Designing a minibinder against UPF0102 protein DXC23_02185

How do we cover a greasy patch that is ringed by charges of both signs? That is the problem posed by this site on UPF0102 protein DXC23_02185, from Eubacteriales. A helix rich in methionine and alanine lies beside aromatic strand residues, with lysines, arginines and carboxylates around the edge. Every binding effect described here is predicted from structures that are themselves computed, and none is measured.

The target sequence: MKLFTTKQTGDIGEKYTERYLRKNGYKILERNYRRKCGEIDIIAQKGEYIIFTEVKTRAENFWARPYEAVDRRKIARIMKTAAMYIAEKHLDAYFRFDVSEVFTDTQSGKVVDINYIENAFEGDSYESI

The 63-residue starting binder: MRRRRRSEEEERIREMVRFLRMLLIAVVEDAASGDDGDDDEPILPVILELYERVLRILRRIRQ

Modelled complex:
């Protein structure tokens, strides 16, 4: 029986997301940018945009599944961590928050698909008033 | 340098304000959860720094 840890699965998802981003004209600026308040999996640049990407690795299902939104606490941590990066690097750019869904075969652990979602935090369930 | 237009700077301000709004919501929601430990990095100086950047851009546009 073959078991994949959360870390092994996360590392594979991040690697394939980086490959996807580079193939699509992004420049990778940071991997696993960590602060006490949170972590950002990938920070990338394309044109005038700095992109903060959360990588979610999911097992491939026989049935199609709708994507699951990043929960509100995780969004808060990502936002705070991004703010610290922006201030630290003195960035004057456009900012975008993306989600990369990476689907793996549970037996082999191989990536079978990537669903990359631009602007994943805009106009979704996180916003409120 | 001359490629930067007033409308582009206005759009940058709009984007930074949107980001600051989202950041403030995140901070308030985090505080409501009681997750403010001594180990958290202070976010307020970062918010002030970003706000000052918005003010600096606004002053350039108004010239």
């Amino acid at each position: 029986m073959k078991l994949f840890t959360t870390k092994q699965t996360g590392d594979i998802g991040e690697k394939y997301t980086e490959r996807y981003l580079r193939k699509n004209g992004y420049k990778i600026l940071e991997r696993n940018y960590r602060r006490k308040c949170g972590e950002i999996d990938i920070i990338a640049q394309k044109g005038e945009y700095i992109i903060f990407t959360e990588v979610k690795t999911r097992a491939e299902n026989f049935w199609a599944r709708p994507y699951e939104a990043v929960d509100r606490r995780k969004i808060a941590r990502i936002m705070k961590t991004a703010a610290m990066y922006i201030a630290e690097k003195h960035l004057d750019a456009y900012f975008r928050f993306d989600v990369s869904e990476v689907f793996t075969d549970t037996q082999s652990g191989k990536v079978v698909d990537i669903n990359y979602i631009e602007n994943a935090f805009e106009g979704d369930s996180y916003e409120s008033i | 340098m001359r490629r930067r237009r007033r409308s582009e700077e206005e759009e940058r301000i709009r984007e930074m304000v949107r980001f600051l709004r989202m950041l403030l919501i995140a901070v308030v929601e985090d505080a409501a959860s009681g997750d403010d430990g001594d180990d958290d990095e202070p976010i307020l100086p970062v918010i002030l720094e970003l706000y000052e950047r918005v003010l600096r851009i606004l002053r350039r546009i108004r010239q």

The binder uses two helices and a connecting loop. Its first helix runs from target Y94 and F95 past M79 to A76, while its second lies against target A83, M84 and A87. A script picks the substitutions, which are always in the binder, and each mutant is compared with the parent, the best design up to that point.

1. We begin with L23Y/V27D, and the predicted effect is strongly negative. In the parent, L23 rests on target M79, K80 and A83, and V27 on K80. The mutant yields no reliable binding geometry, so we have no new contacts to inspect. A bulky phenol and a carboxylate may both fit poorly here, but we cannot separate their effects.

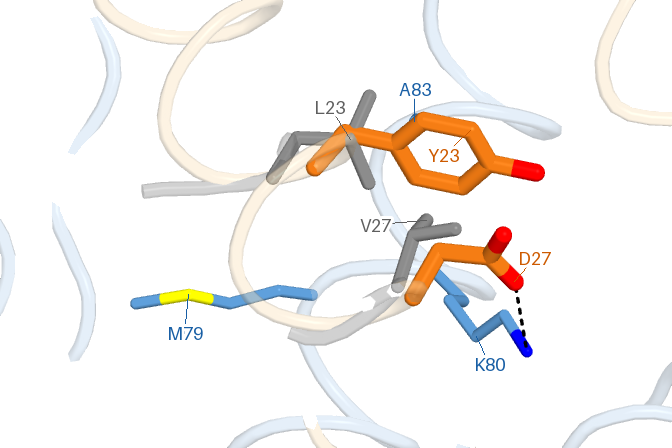
L23Y/V27D near target M79, K80 and A83, with old side chains gray, new ones orange and target residues blue. Only one of the repeated predictions is pictured each time, with dashes for its possible hydrogen bonds; some don't hold up in repeat predictions, and the text doesn't count them.

2. With E15Q/A26L/V46T, predicted affinity is much higher. E15 only leans on target Y94, whereas Q15 contacts F95 and hydrogen-bonds to its backbone, a natural job for an amide. L26 keeps the alanine's contact with target A76 and also reaches R72, while T46 preserves the valine's contacts with A83 and M84. Binder R12 also gains a salt bridge to target D92. The three substitutions share the credit, and this becomes the parent.

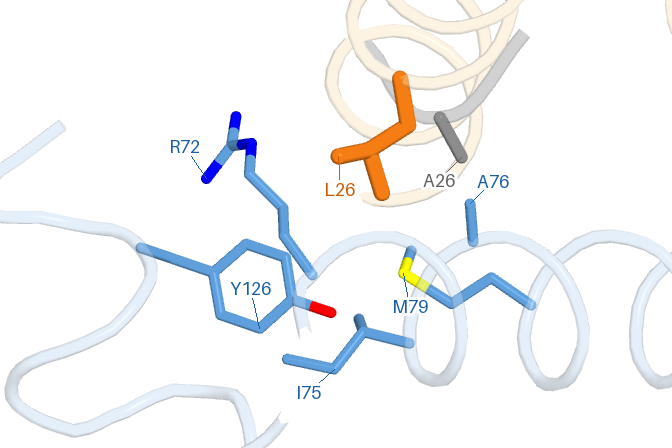
A26L with target R72, I75, A76, M79 and Y126.

3. R14D/P42E/I43L is superior by the score. Position 14 has no lasting target contact either way, and position 42 still just grazes target M84. L43 retains the isoleucine's contact with K80 but lets go of M84. Elsewhere, binder M16 reaches target I86, and binder D40 replaces E41 as the salt-bridge partner of target R35. The benefit may therefore be indirect. We carry all three forward.

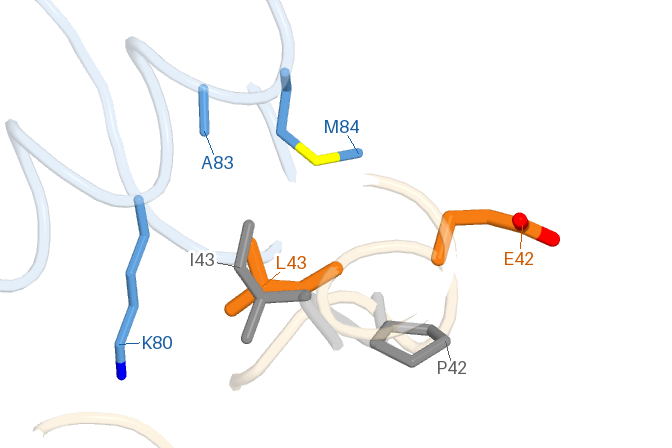
I43L and P42E with target K80, A83 and M84.

4. L23Q/L26F/D40N is predicted to be neutral. Q23 trades the leucine's packing against target M79 and K80 for a hydrogen bond to the M79 backbone and contact with A83. F26 spreads beyond A76 onto M79, K80 and Y126, but uncharged N40 loses the salt bridge to target R35. Gains and losses may cancel, and the parent stays.

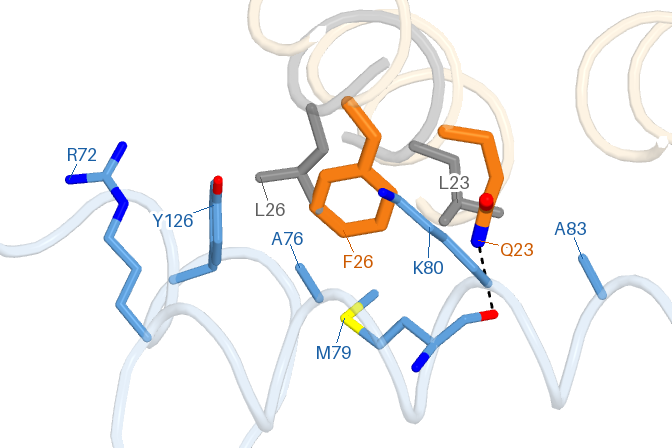
L26F and L23Q with target R72, A76, M79, K80, A83 and Y126.

5. On introducing E11R/D39P/L50V, the modelled interface deteriorates. E11 hydrogen-bonds to target Y94 and D39 pairs with target K80, while neither replacement holds a steady contact. V50 keeps A83 and A87 and adds I86. The binder shifts, and Q15 loses its backbone hydrogen bond. Removing two well-placed carboxylates is a plausible cause.

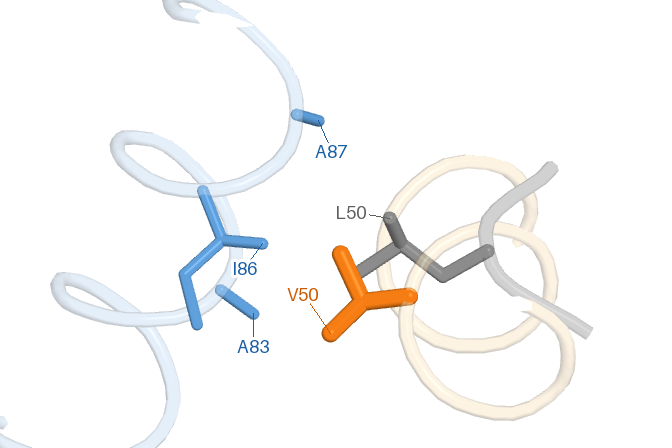
L50V with target A83, I86 and A87.

6. For F19Y/D40Y/E42L, predicted affinity is far lower. F19 sits among target M79, A82, A83, F95 and F97. Tyrosine stays there and hydrogen-bonds to the backbone of M79 and A83, but that may not repay the cost of burying a hydroxyl. Y40 also abandons the aspartate's contacts, including the bridge to target R35, although L42 picks up K36, C37 and M84.

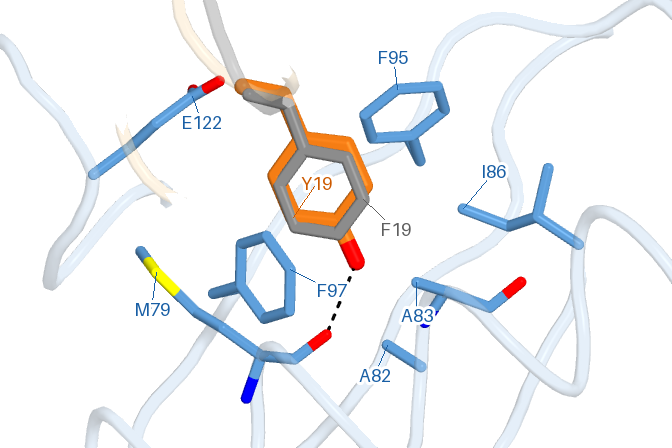
F19Y with target M79, A82, A83, I86, F95, F97 and E122.

7. R12D/L23N/R53Y has a large negative predicted effect. Reversing the charge at position 12 removes the salt bridge to target D92, leaving only contact with Y94. N23 merely brushes the helix that leucine packs against. Y53 loses the arginine's hydrogen bonds to target H90 and the A87 backbone. Three separate attachments weaken at once, so none can take the blame alone.

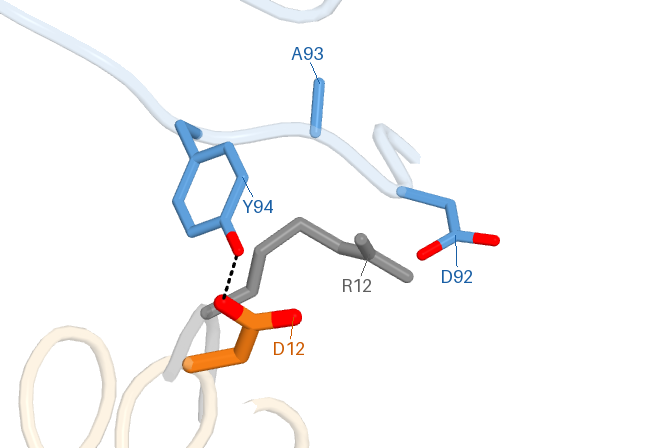
R12D with target D92, A93 and Y94.

8. Q15V/L23I/T46A is far inferior by the score. V15 still touches target F95, but its side chain cannot form the glutamine's hydrogen bond. I23 keeps M79 and swaps K80 for A83, and A46 still meets M84. The loop also changes partners, breaking the binder's salt bridges from D39 to target K80 and from D40 to target R35, though new ones form. The lost hydrogen bond may contribute, as may putting two β-branched residues into a helix.

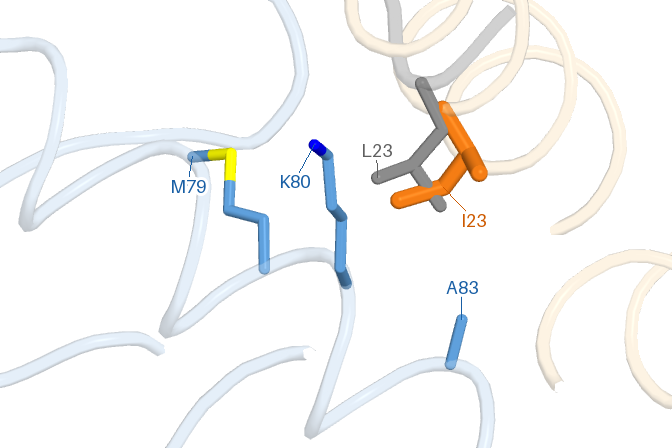
L23I with target M79, K80 and A83.

9. Next comes F19W/L43F, predicted to be strongly deleterious. W19 retains target M79, F95 and F97 and gains I86, but loses A82 and A83. F43 adds M84 to the leucine's K80 contact. Meanwhile, binder Q15 comes away from target F95. Perhaps the larger rings keep the first helix from seating as before.

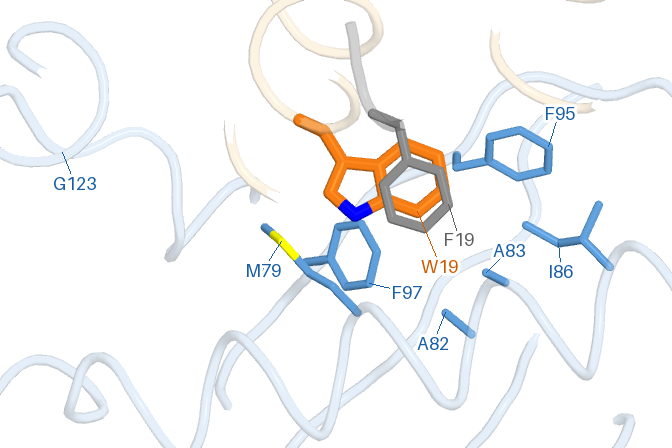
F19W with target M79, A82, A83, I86, F95, F97 and G123.

10. With E8K/M22K, the modelled interface improves. E8 only skims target Y94, whereas K8 forms a salt bridge with target E48. K22 loses the methionine's contact with G123 but still lies against M79, presumably through its hydrocarbon stem. The new ion pair is an attractive explanation, although it is not tested alone. This mutant becomes the parent.

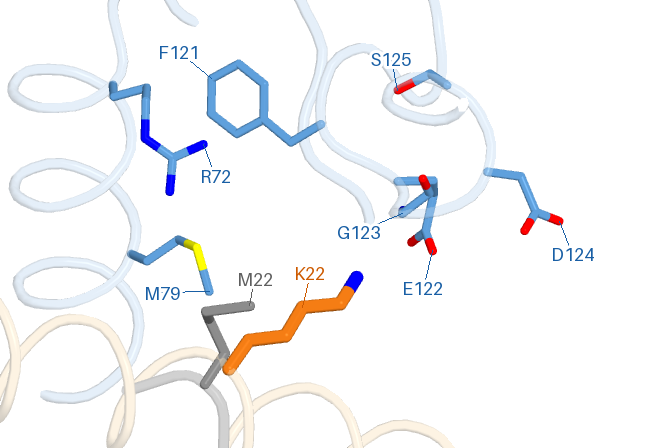
M22K with target R72, M79 and the stretch from F121 to S125.

11. D40W/R53T gives much lower predicted affinity. D40 nestles against target K36, C37 and M84, while tryptophan finds no stable contact, just as tyrosine finds none in mutant 6. T53 only brushes L91 and seems too short to reproduce the arginine's hydrogen bonds to H90 and the A87 backbone.

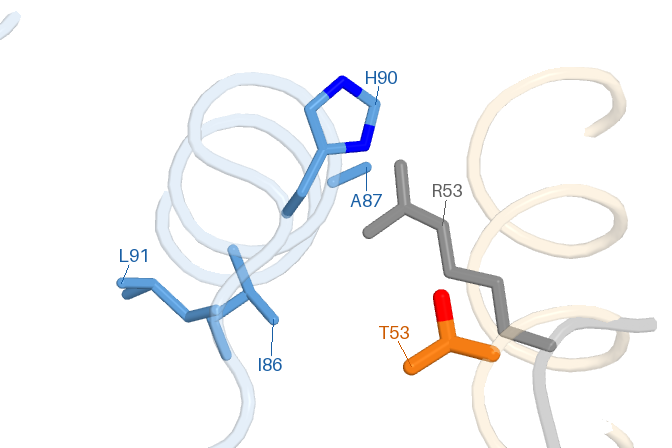
R53T with target I86, A87, H90 and L91.

12. R53M/I57K leaves the score essentially unchanged. Methionine gives up both of the arginine's hydrogen bonds and hardly meets target H90. Position 57, however, goes from having no steady contact to forming a salt bridge with target D92. One polar interaction may be compensating for the others. We keep the parent.

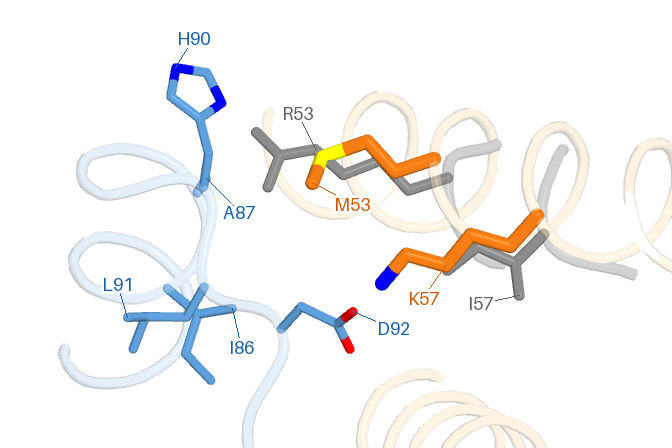
R53M and I57K with target I86, A87, H90, L91 and D92.

13. The predicted effect of R53M/Q63A is negative. M53 lies against target H90 without hydrogen-bonding, and terminal position 63 has no regular partner before or after. That points toward the loss of arginine, this time with no K57 to offset it.

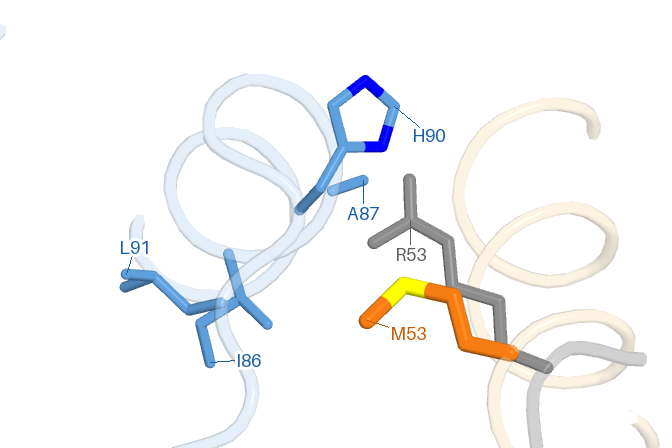
R53M with target I86, A87, H90 and L91.

14. S33D/R53M is inferior by the score. Neither serine nor aspartate at position 33 engages the target steadily. M53 now settles on target L91 in place of the arginine's A87 and H90, and this nonpolar contact appears to be an inadequate replacement for the hydrogen bonds.

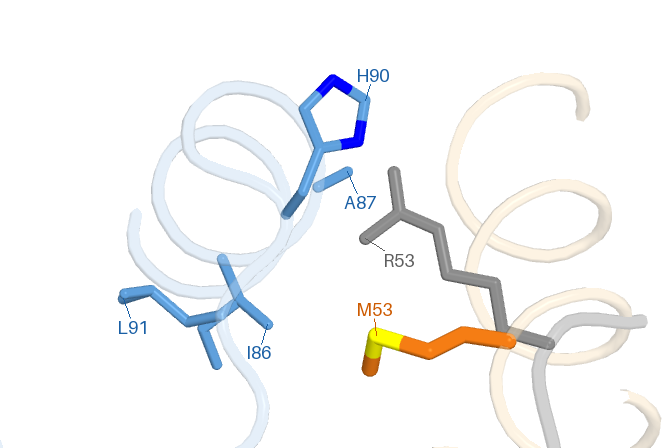
R53M beside target I86, A87, H90 and L91.

15. With I25A/E49K, predicted affinity is about the same. Position 25 has no persistent target contact in either form, and position 49 only grazes target A87 whichever charge it carries. Both appear peripheral to binding, and the parent is retained.

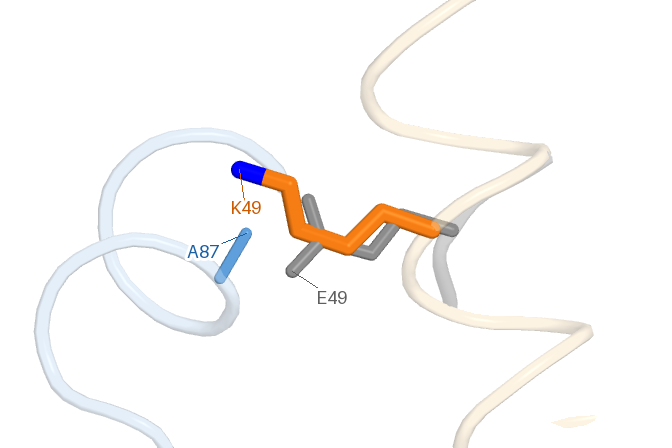
E49K with target A87.

16. Under E11R/L43E, the modelled interface deteriorates sharply. R11 loses the glutamate's hydrogen bond to target Y94. E43 touches C37 and M84 as well as the leucine's K80, but brings a charge against nonpolar surface without forming a salt bridge. The binder moves, and its R12 separates from target D92. Both mutants containing E11R shift position, which suggests that E11 helps to locate the first helix.

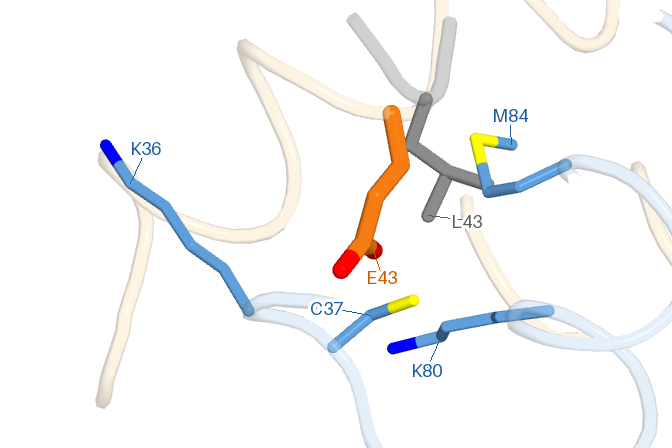
L43E with target K36, C37, K80 and M84.

17. R3P/R5E/R53M is predicted to be deleterious. Positions 3 and 5 lie in the binder's tail and have no steady target partners, old or new. M53 only skims target I86, H90 and L91. The missing arginine hydrogen bonds are again the likeliest cause, although the tail also loses positive charge.

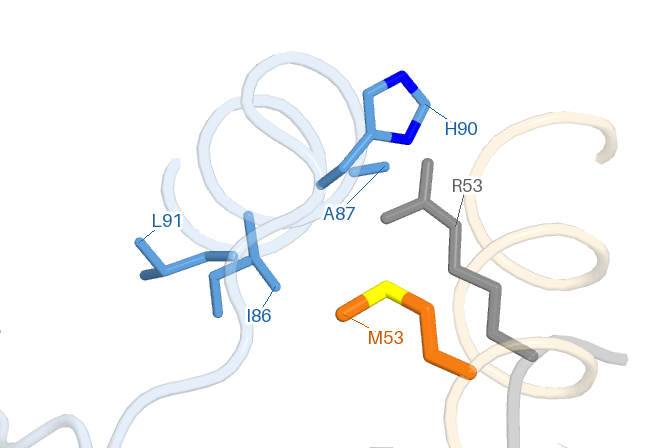
R53M near target I86, A87, H90 and L91.

18. For D39T/E49I/R53Q, predicted affinity is lower. T39 touches target C37 and K80 but cannot keep the aspartate's salt bridge. I49 makes firmer contact with A87 than glutamate does. Q53 hydrogen-bonds to the L91 backbone in place of A87 and H90. These new contacts apparently fall short of those they replace.

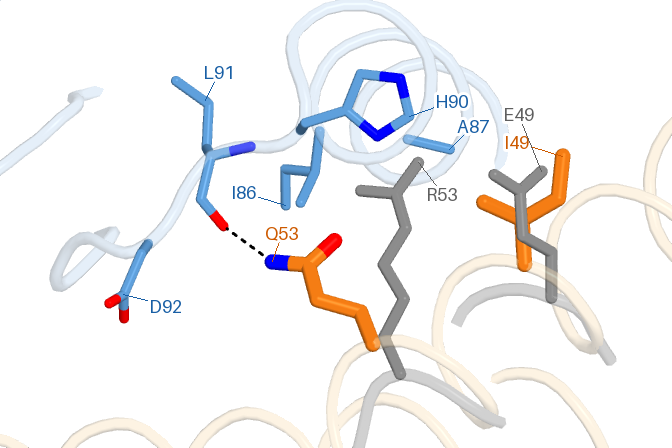
R53Q and E49I with target I86, A87, H90, L91 and D92.

19. E49K/R53M has a negative predicted effect. K49, like the glutamate, scarcely meets target A87, and M53 contacts H90 without the arginine's hydrogen bonds. Binder D39 also loses its bridge to target K80. Since E49K is tolerated in mutant 15, R53M is the more likely cause.

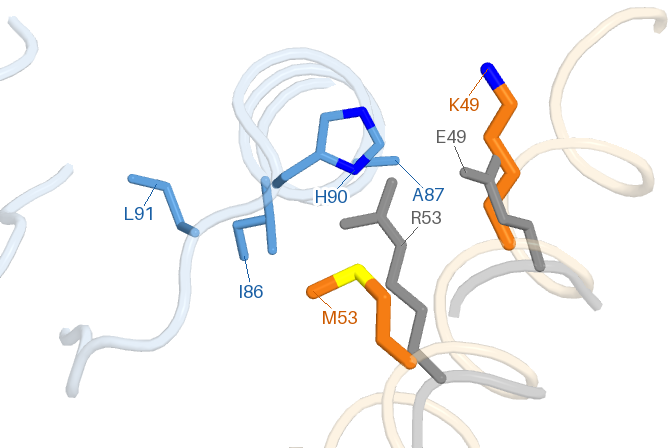
R53M and E49K with target I86, A87, H90 and L91.

The best design overall is mutant 10, which carries E8K/R14D/E15Q/M22K/A26L/P42E/I43L/V46T. It is far superior to the start by the score, and its interface is modelled with confidence.

Its sequence: MRRRRRSKEEERIDQMVRFLRKLLILVVEDAASGDDGDDDEELLPTILELYERVLRILRRIRQ

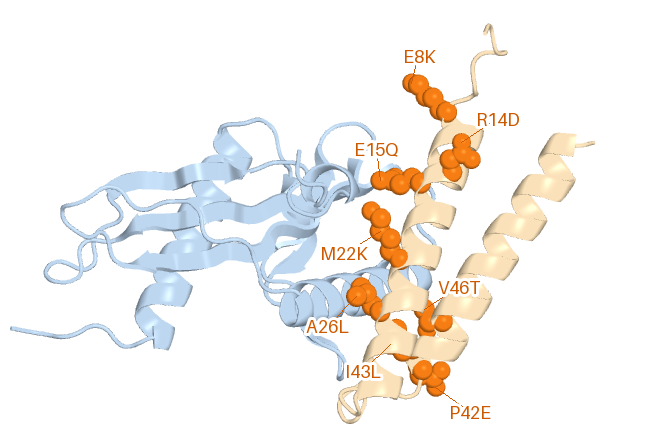
The whole final complex, with the target pale blue, the binder pale orange and the side chains that differ from the start as orange spheres.

So what does this target want? Most substitutions are tested in groups, so the preferences are inferences. At the centre, the predictions favor moderately sized nonpolar side chains: binder F19 among target M79, A83, F95 and F97, supported by M16, L23, L26, L43 and L50, with T46 against target M84.

Around that centre, they favor specifically paired polar groups. On the first helix, binder K8 and R12 meet target E48 and D92, while E11 and Q15 hydrogen-bond to target Y94 and the F95 backbone. Binder carboxylates D30 and D39 flank target K80. On the second helix, R53 donates hydrogen bonds to target H90 and the A87 backbone. No mutant that replaces it beats its parent, and the only one to draw level adds a lysine at position 57 that reaches target D92.

The predictions argue against tyrosine or tryptophan at binder positions 19 and 40, charge reversal at 11 or 12, and a carboxylate at 43, while positions 25 and 49 appear to leave room for variation.